An exposed methionine stood out at this site on the target, an acylphosphatase. It sat in a short loop between a helix bearing basic and hydrophobic side chains and a strand rich in glutamate.

Target sequence: MKKRLEAKVYGRVQVVMFRDFTQRNARKLGLTGFARNETDGTVWVVAEGEEEKLKLLLAKLNRGPMFARVEEVEIEWKEPSGKFRDFAIEYAN

Starting antibody Fv: VH: QVQLVQSGAEVKKPGASVKVSCKASGYTFTDFAIHWVRQAPGQGLEWMGYIDPESDRTKYNEKFKGKATMTSDTSASTAYMELSSLRSDDTAVYYCARLLGPRATAFGYWGQGTTVTVSS VL: DIVMTQSPSTLSASVGDRVTITCKASQSILAMLAWYQQKPGKAPKLLISDASTLQSGVPSRFSGSGSGTEFTLTISSLQPDDFATYFCQQVLILPRTFGQGTKLEIK

A model of the two together, with the target as the first chain:
Amino acid sequence: MKKRLEAKVYGRVQVVMFRDFTQRNARKLGLTGFARNETDGTVWVVAEGEEEKLKLLLAKLNRGPMFARVEEVEIEWKEPSGKFRDFAIEYAN
Amino acid sequence: QVQLVQSGAEVKKPGASVKVSCKASGYTFTDFAIHWVRQAPGQGLEWMGYIDPESDRTKYNEKFKGKATMTSDTSASTAYMELSSLRSDDTAVYYCARLLGPRATAFGYWGQGTTVTVSS
Amino acid sequence: DIVMTQSPSTLSASVGDRVTITCKASQSILAMLAWYQQKPGKAPKLLISDASTLQSGVPSRFSGSGSGTEFTLTISSLQPDDFATYFCQQVLILPRTFGQGTKLEIK
């Protein structure tokens, strides 16, 4: 069953290839959506796909890439939009 | 040799407050959050929340919002937890803890615990 | 919140016994589970992370297994030093909840 995971990742998570890490893992899991650095120092992640695959991504986000320090991953479950074709890196304006 | 050393036992009356300290050594204090865990007498462990000393961000278990306030003093490498409006059911041992490493998810380092006793 | 339920609450055993403690999660936590040992008057000690990864300095008679919602901690041959209380903890979703504990007592 498709679901939507929205996640806000706190910690030392920018300038450590976090978005690249998230994109690679999401693509391997067949998930669509995006990851974006936020001005408050967090990483915003939106992912859609199968619930078990979304939980696998969540486990990856809790660890982060090699040089990250993830303190918390704050999540919400939502209805999928169905609008994503790939998993992209987005940039804030 | 990461070490977390907590302040000594406290005996308080209902309605008072208490501030427990957790002094960290053996690592860069701002590299890790300090978590707080409660254990009531003869009971299990409850995660209370954390303070991230780099950003001063806190996160509280909803159960302890309004009861606990977590702060840190980076110049002293010390985290604090204040408990307000104490009641007898706040009697517990309070631990500070740190994750094992930057990408770990489990608590590898613990303070020795601070016993807070609330009695009339 | 994810509820962690341990069984049994108390376990009586003899030195040399093989003992098993179970931990159930109210929803899948994958393998994001830790086990701790706590002796009276002492802080918890991390034994196992990620359901099955034994921590440095922990005797090899300890092992962990499971994924999803069901997990076990096994002591293959109980030693006198192993009489303690054991807690599981899920580490996937905040709040990081603990099981209620299993007290392992000498028979």

Numbering runs sequentially along each chain, not by an antibody scheme, and residues without a heavy-chain or light-chain label are the target's. All structures and binding outcomes were computer predictions, not measurements.

## Trial 1: heavy-chain 99 and 103

The edits were heavy-chain leucine 99 to lysine and arginine 103 to histidine, both in CDR-H3. The leucine had no lasting contact, while the arginine hydrogen-bonded to Arg63 and Gly64 and lay against Met66. The pair likely made a tighter binder than the start, and the result became the working design.

The lysine formed a salt bridge with Glu71 and hydrogen-bonded to the Val70 and Glu71 backbone, plausibly suiting the acidic strand. The histidine bonded to the Arg63 and Met66 backbone. This trial alone could not divide the credit.

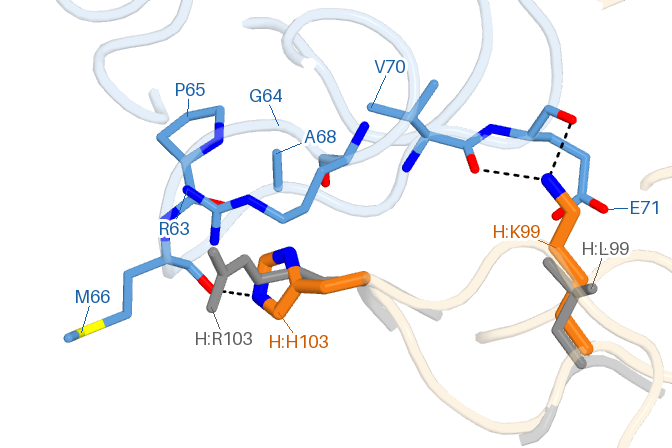
Heavy-chain leucine 99 to lysine and arginine 103 to histidine, with old side chains gray, new ones orange, and target residues including Arg63, Met66 and Glu71 blue. Throughout, dashed lines are the polar contacts of just the one model drawn; the text goes by what most predictions agree on, which may be fewer bonds.

## Trial 2: heavy-chain 103

Heavy-chain histidine 103 to tryptophan enlarged the ring resting on Met66. With tryptophan in place, predicted binding was weaker than for the working design. It touched Arg63, Pro65 and Met66 but lost the bond to the Arg63 backbone, suggesting that polar fit mattered more than added surface.

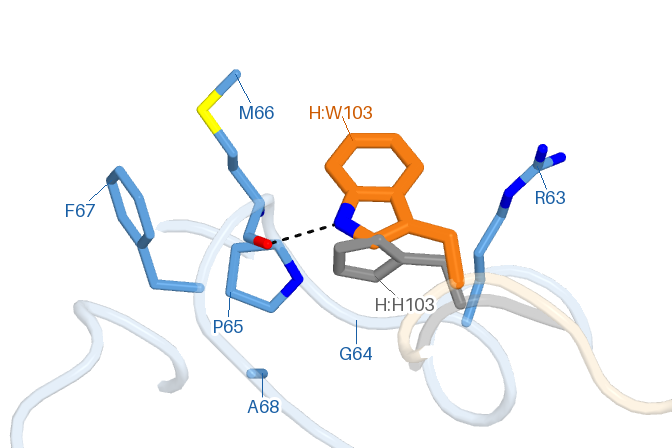
Heavy-chain histidine 103 to tryptophan, beside target Arg63, Pro65 and Met66.

## Trial 3: heavy-chain 103

Heavy-chain histidine 103 to arginine restored the original residue beside Arg63 and Met66. Following this edit, the modelled complex showed essentially unchanged binding, and histidine stayed. The arginine lay along the loop and bonded to the Gly64 backbone. The tie pointed to heavy-chain Lys99 as the source of the first trial's gain.

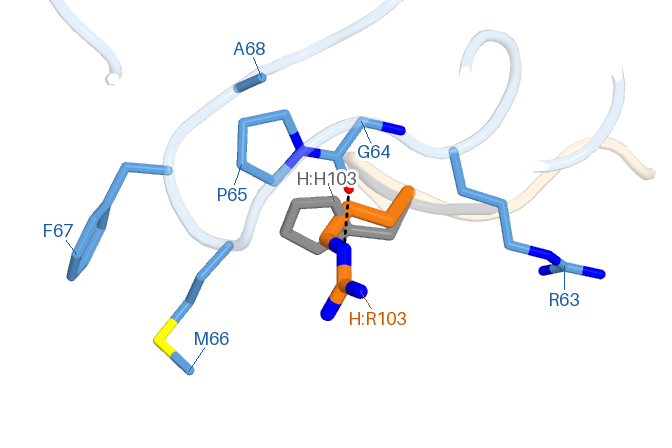
Heavy-chain histidine 103 to arginine, beside target Arg63, Gly64 and Met66.

## Trial 4: heavy-chain 99

Heavy-chain lysine 99 to tryptophan replaced the charge paired with Glu71. This likely made a looser binder than the working design. The ring touched Val70 and Glu71 without a salt bridge or backbone hydrogen bonds, so packing seemed a poor substitute for the amine.

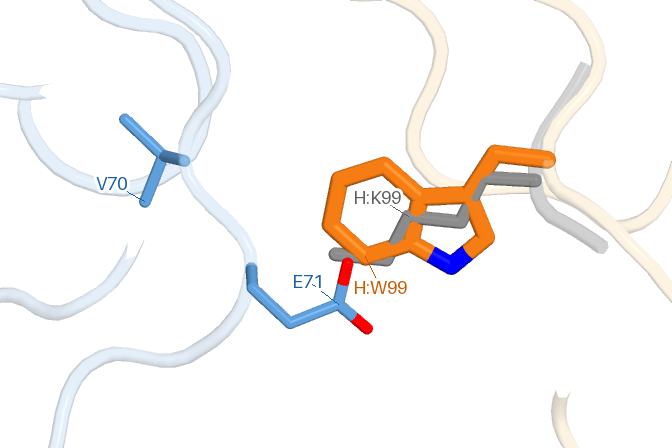
Heavy-chain lysine 99 to tryptophan, beside target Val70 and Glu71.

## Trial 5: light-chain 32

Light-chain methionine 32 to glutamate altered a CDR-L1 residue lying against Ala59 and Asn62 on the helix. With glutamate in place, computed binding was stronger, and the edit joined the working design. It kept the Ala59 contact and formed a salt bridge with Arg63, already a partner of light-chain Asp50. That charge pairing probably explained the gain.

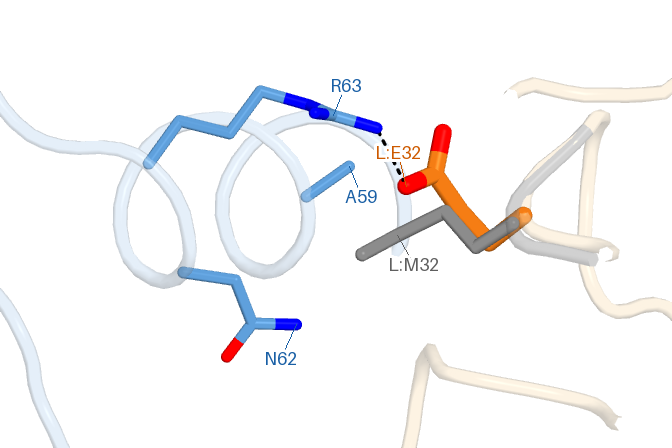
Light-chain methionine 32 to glutamate, beside target Ala59, Asn62 and Arg63.

## Trial 6: heavy-chain 59 and light-chain 92

Heavy-chain lysine 59 to asparagine came with light-chain leucine 92 to methionine. The lysine had paired with Glu72 and Glu74, and the leucine, in CDR-L3, had nestled against Lys55, Leu58 and Ala59. Following these edits, predicted binding was impaired, and neither was kept. The asparagine hydrogen-bonded to Glu72 but gave up the salt bridges, and the methionine missed Ala59. Either loss could have mattered.

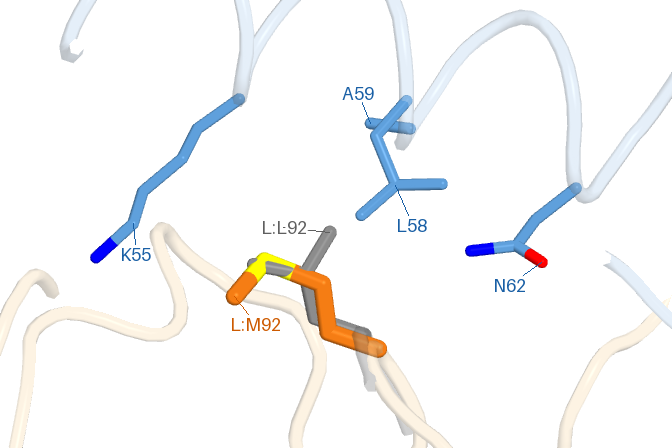
Light-chain leucine 92 to methionine, beside target Lys55, Leu58, Ala59 and Asn62.

## Trial 7: light-chain 92

Light-chain leucine 92 to methionine now came alone, at the same patch of helix. It likely loosened binding relative to the working design, so this edit sufficed for a loss. Its backbone bond to Asn62 survived, but the Ala59 contact again vanished. Branched leucine probably fitted the helix better than a linear side chain.

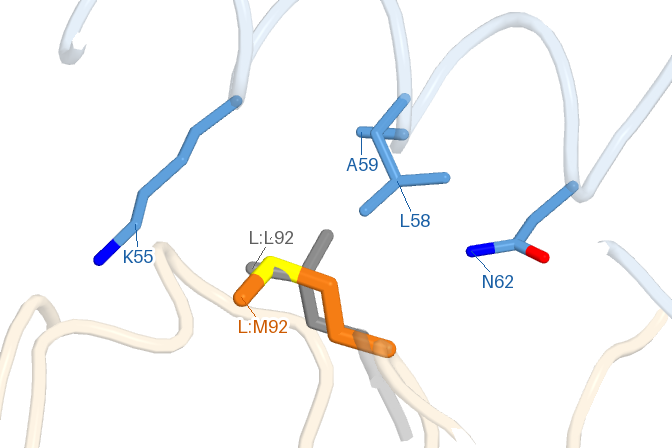
Light-chain leucine 92 to methionine, with target Lys55, Leu58, Ala59 and Asn62.

## Trial 8: light-chain 92

Light-chain leucine 92 to histidine put a polar ring where leucine had met Lys55, Leu58 and Ala59. With histidine in place, predicted binding was far weaker. It retained only the Leu58 contact, losing the Asn62 bond, and light-chain Gln27 and Ser28 let go of Lys55. The ring apparently disturbed how the light chain sat on the helix.

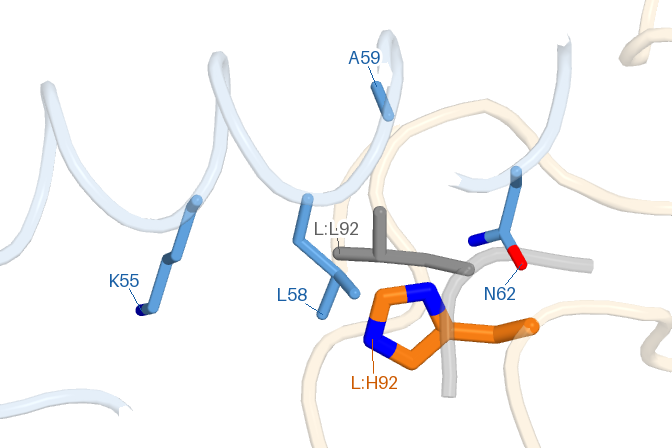
Light-chain leucine 92 to histidine, beside target Lys55, Leu58, Ala59 and Asn62.

## Trial 9: heavy-chain 103

Heavy-chain histidine 103 to glutamine replaced the ring bonded to the Arg63 and Met66 backbone. Following the edit, modelled binding was about the same, and histidine remained. The glutamine bonded to the backbone of Pro65, Met66 and Ala68, suggesting that the loop could accept hydrogen bonds in several arrangements.

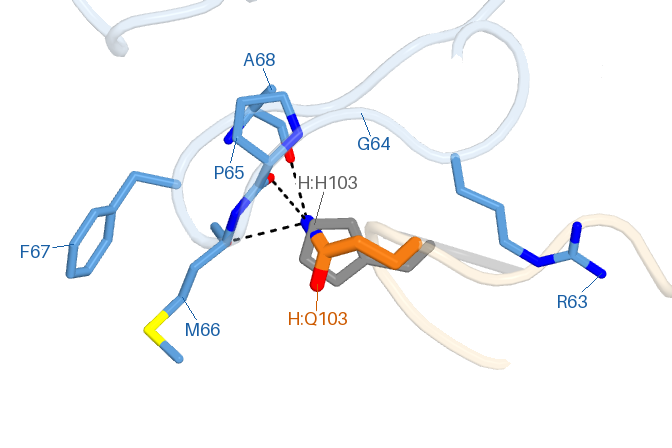
Heavy-chain histidine 103 to glutamine, beside target Pro65, Met66 and Ala68.

## Trial 10: heavy-chain 31 and 50

The edits were heavy-chain aspartate 31 to serine and tyrosine 50 to phenylalanine. The aspartate had paired with Arg12, while the tyrosine lay over Glu71 and Glu72 and hydrogen-bonded to the latter. The binder was likely neither tighter nor looser, and the working design stood.

The tyrosine's hydrogen bond disappeared, as did the Arg12 salt bridges from heavy-chain positions 31 and 54. Ring packing and the backbone bond to Arg69 persisted, so the lost contacts may have contributed little.

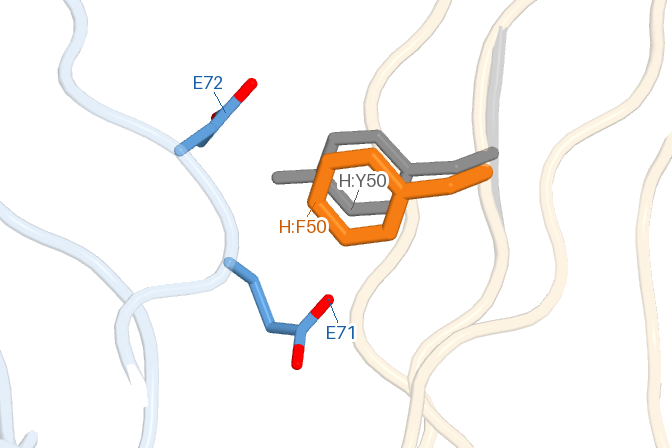
Heavy-chain tyrosine 50 to phenylalanine, beside target Glu71 and Glu72.

## Trial 11: heavy-chain 33 and light-chain 28

Heavy-chain alanine 33 to arginine accompanied light-chain serine 28 to glutamine. The alanine had touched Glu71, and the serine's backbone had bonded to Lys55. With both in place, computed binding was much weaker.

The glutamine kept that bond. The arginine reached the Val70 and Glu71 backbone, but heavy-chain Tyr50 lost its packing against Glu71 and heavy-chain Asp52 its bridge to Arg69. Crowding by arginine was plausible, although neither edit was tried alone.

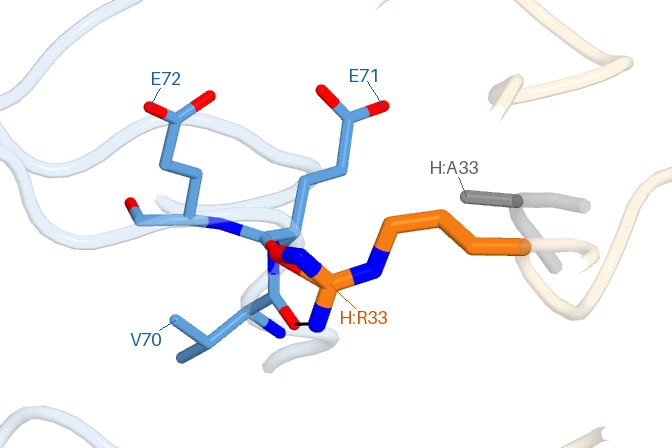
Heavy-chain alanine 33 to arginine, beside target Val70, Glu71 and Glu72.

## Trial 12: heavy-chain 52

Heavy-chain aspartate 52 to asparagine neutralized a CDR-H2 residue that had paired with Arg69. Following this edit, the complex showed improved predicted binding and became the working design.

The asparagine hydrogen-bonded to Glu71, which also gained a hydrogen bond from heavy-chain Tyr50 and a salt bridge from heavy-chain Arg57. Removing a negative charge beside Glu71 probably outweighed the loss of the Arg69 bridges from heavy-chain positions 52 and 54.

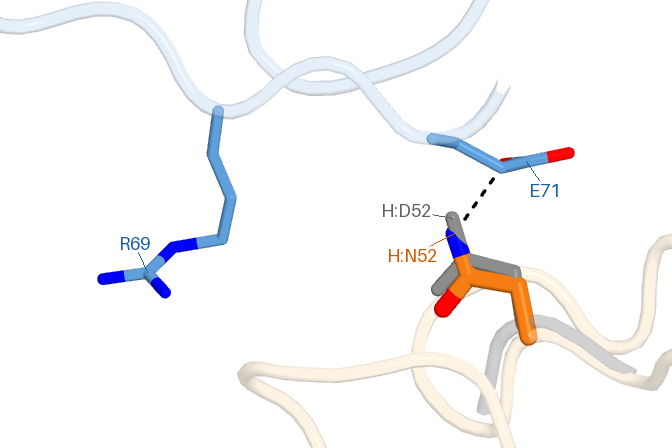
Heavy-chain aspartate 52 to asparagine, beside target Arg69 and Glu71.

## Trial 13: light-chain 96

Light-chain arginine 96 to lysine changed a salt-bridge partner of Glu72. This likely left binding neither tighter nor looser, and arginine stayed. Lysine made the same bridge, so either positive side chain appeared to serve.

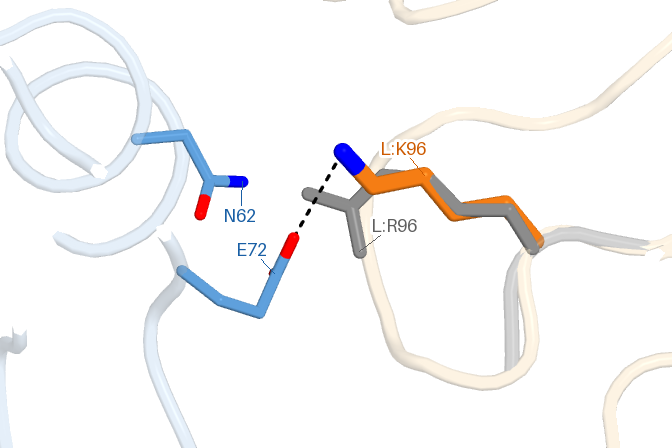
Light-chain arginine 96 to lysine, beside target Asn62 and Glu72.

## Trial 14: heavy-chain 103 and light-chain 92

Heavy-chain histidine 103 to glutamate came with light-chain leucine 92 to glutamate. The histidine had held Arg63 and Met66, and the leucine had covered Lys55, Leu58 and Ala59. With both acids in place, predicted binding was far weaker than for the working design.

The heavy-chain glutamate only grazed the loop, and the light-chain one kept just its backbone bond to Asn62. A carboxylate neither donates hydrogen bonds to carbonyls nor suits a hydrophobic patch, so both may have hurt, in unknown shares.

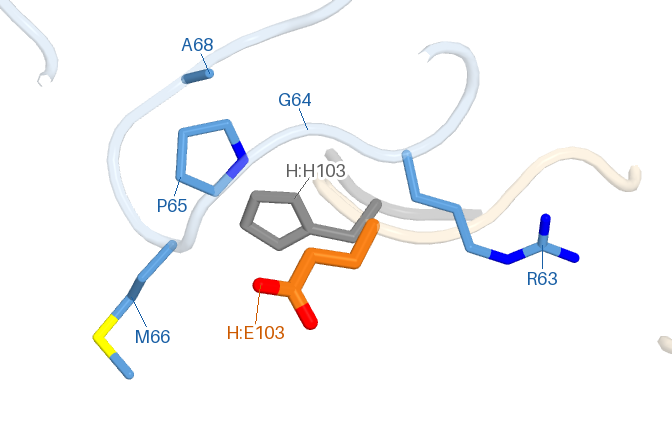
Heavy-chain histidine 103 to glutamate, beside target Arg63, Gly64, Pro65 and Met66.

## Trial 15: light-chain 93

Light-chain isoleucine 93 to phenylalanine enlarged the side chain resting on Leu58 and Ile75. Following the edit, computed binding was about unchanged, and isoleucine was retained. The ring kept those contacts and also reached Lys55, suggesting room for a larger hydrophobic group but no clear reward.

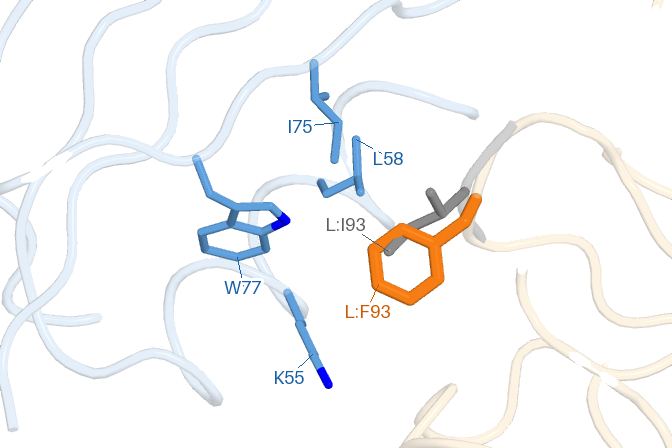
Light-chain isoleucine 93 to phenylalanine, beside target Lys55, Leu58 and Ile75.

## Trial 16: heavy-chain 52 and light-chain 93

Heavy-chain asparagine 52 to aspartate was paired with light-chain isoleucine 93 to threonine. The asparagine had bonded to Glu71, and the isoleucine had touched Leu58 and Ile75. Together they likely made a much looser binder.

The Arg69 bridges returned at the expense of Glu71 contacts, and the threonine scarcely reached its hydrophobic neighbours. Undoing the twelfth trial presumably cost something, but the threonine's effect was not isolated.

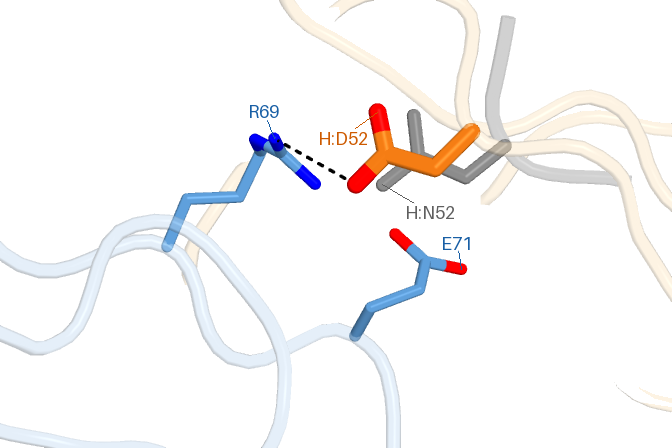
Heavy-chain asparagine 52 to aspartate, beside target Arg69 and Glu71.

## Trial 17: light-chain 94

Light-chain leucine 94 to serine shortened a side chain lying against Glu72. With serine in place, predicted binding was about the same, and leucine stayed. A hydrogen bond to Glu72 replaced the packing, in what seemed an even trade amid other shifts in contacts.

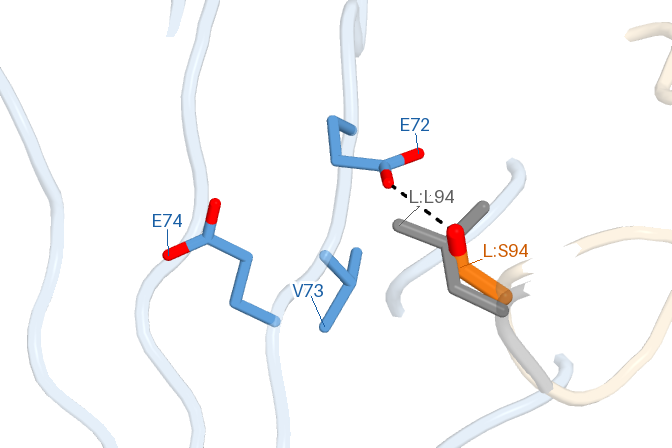
Light-chain leucine 94 to serine, beside target Glu72, Val73 and Glu74.

## The best design and its lessons

The best design came from the twelfth trial and was predicted to bind far better than the start. It carried heavy-chain Asn52, Lys99 and His103 and light-chain Glu32.

Final sequence: VH: QVQLVQSGAEVKKPGASVKVSCKASGYTFTDFAIHWVRQAPGQGLEWMGYINPESDRTKYNEKFKGKATMTSDTSASTAYMELSSLRSDDTAVYYCARKLGPHATAFGYWGQGTTVTVSS VL: DIVMTQSPSTLSASVGDRVTITCKASQSILAELAWYQQKPGKAPKLLISDASTLQSGVPSRFSGSGSGTEFTLTISSLQPDDFATYFCQQVLILPRTFGQGTKLEIK

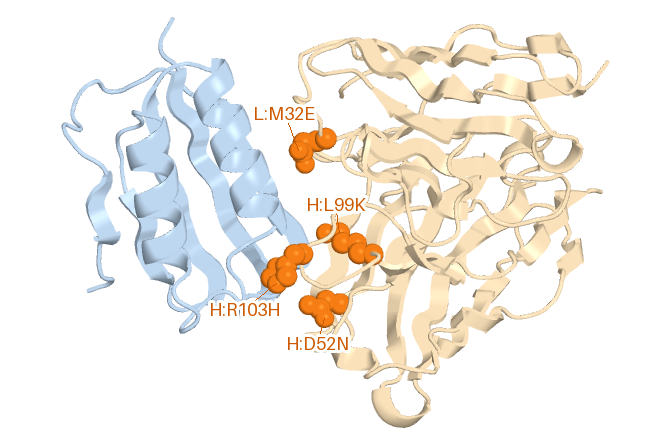
The whole final complex, with the target pale blue, the binder pale orange, and side chains that differ from the start as orange spheres.

Along the acidic strand, the predictions favored positive charge and hydrogen-bond donors around Glu71, with lysine at heavy-chain 99 and asparagine at heavy-chain 52. Either arginine or lysine at light-chain 96 served Glu72. On the helix they favored glutamate at light-chain 32 facing Arg63, leucine at light-chain 92, and a sizeable hydrophobic residue at light-chain 93. The Met66 loop accepted histidine, arginine or glutamine at heavy-chain 103.

The predictions argued against tryptophan at heavy-chain 99 or 103, aspartate at heavy-chain 52, and methionine or histidine at light-chain 92. On the weaker evidence of paired edits, they also discouraged arginine at heavy-chain 33, threonine at light-chain 93, and glutamate at heavy-chain 103 or light-chain 92.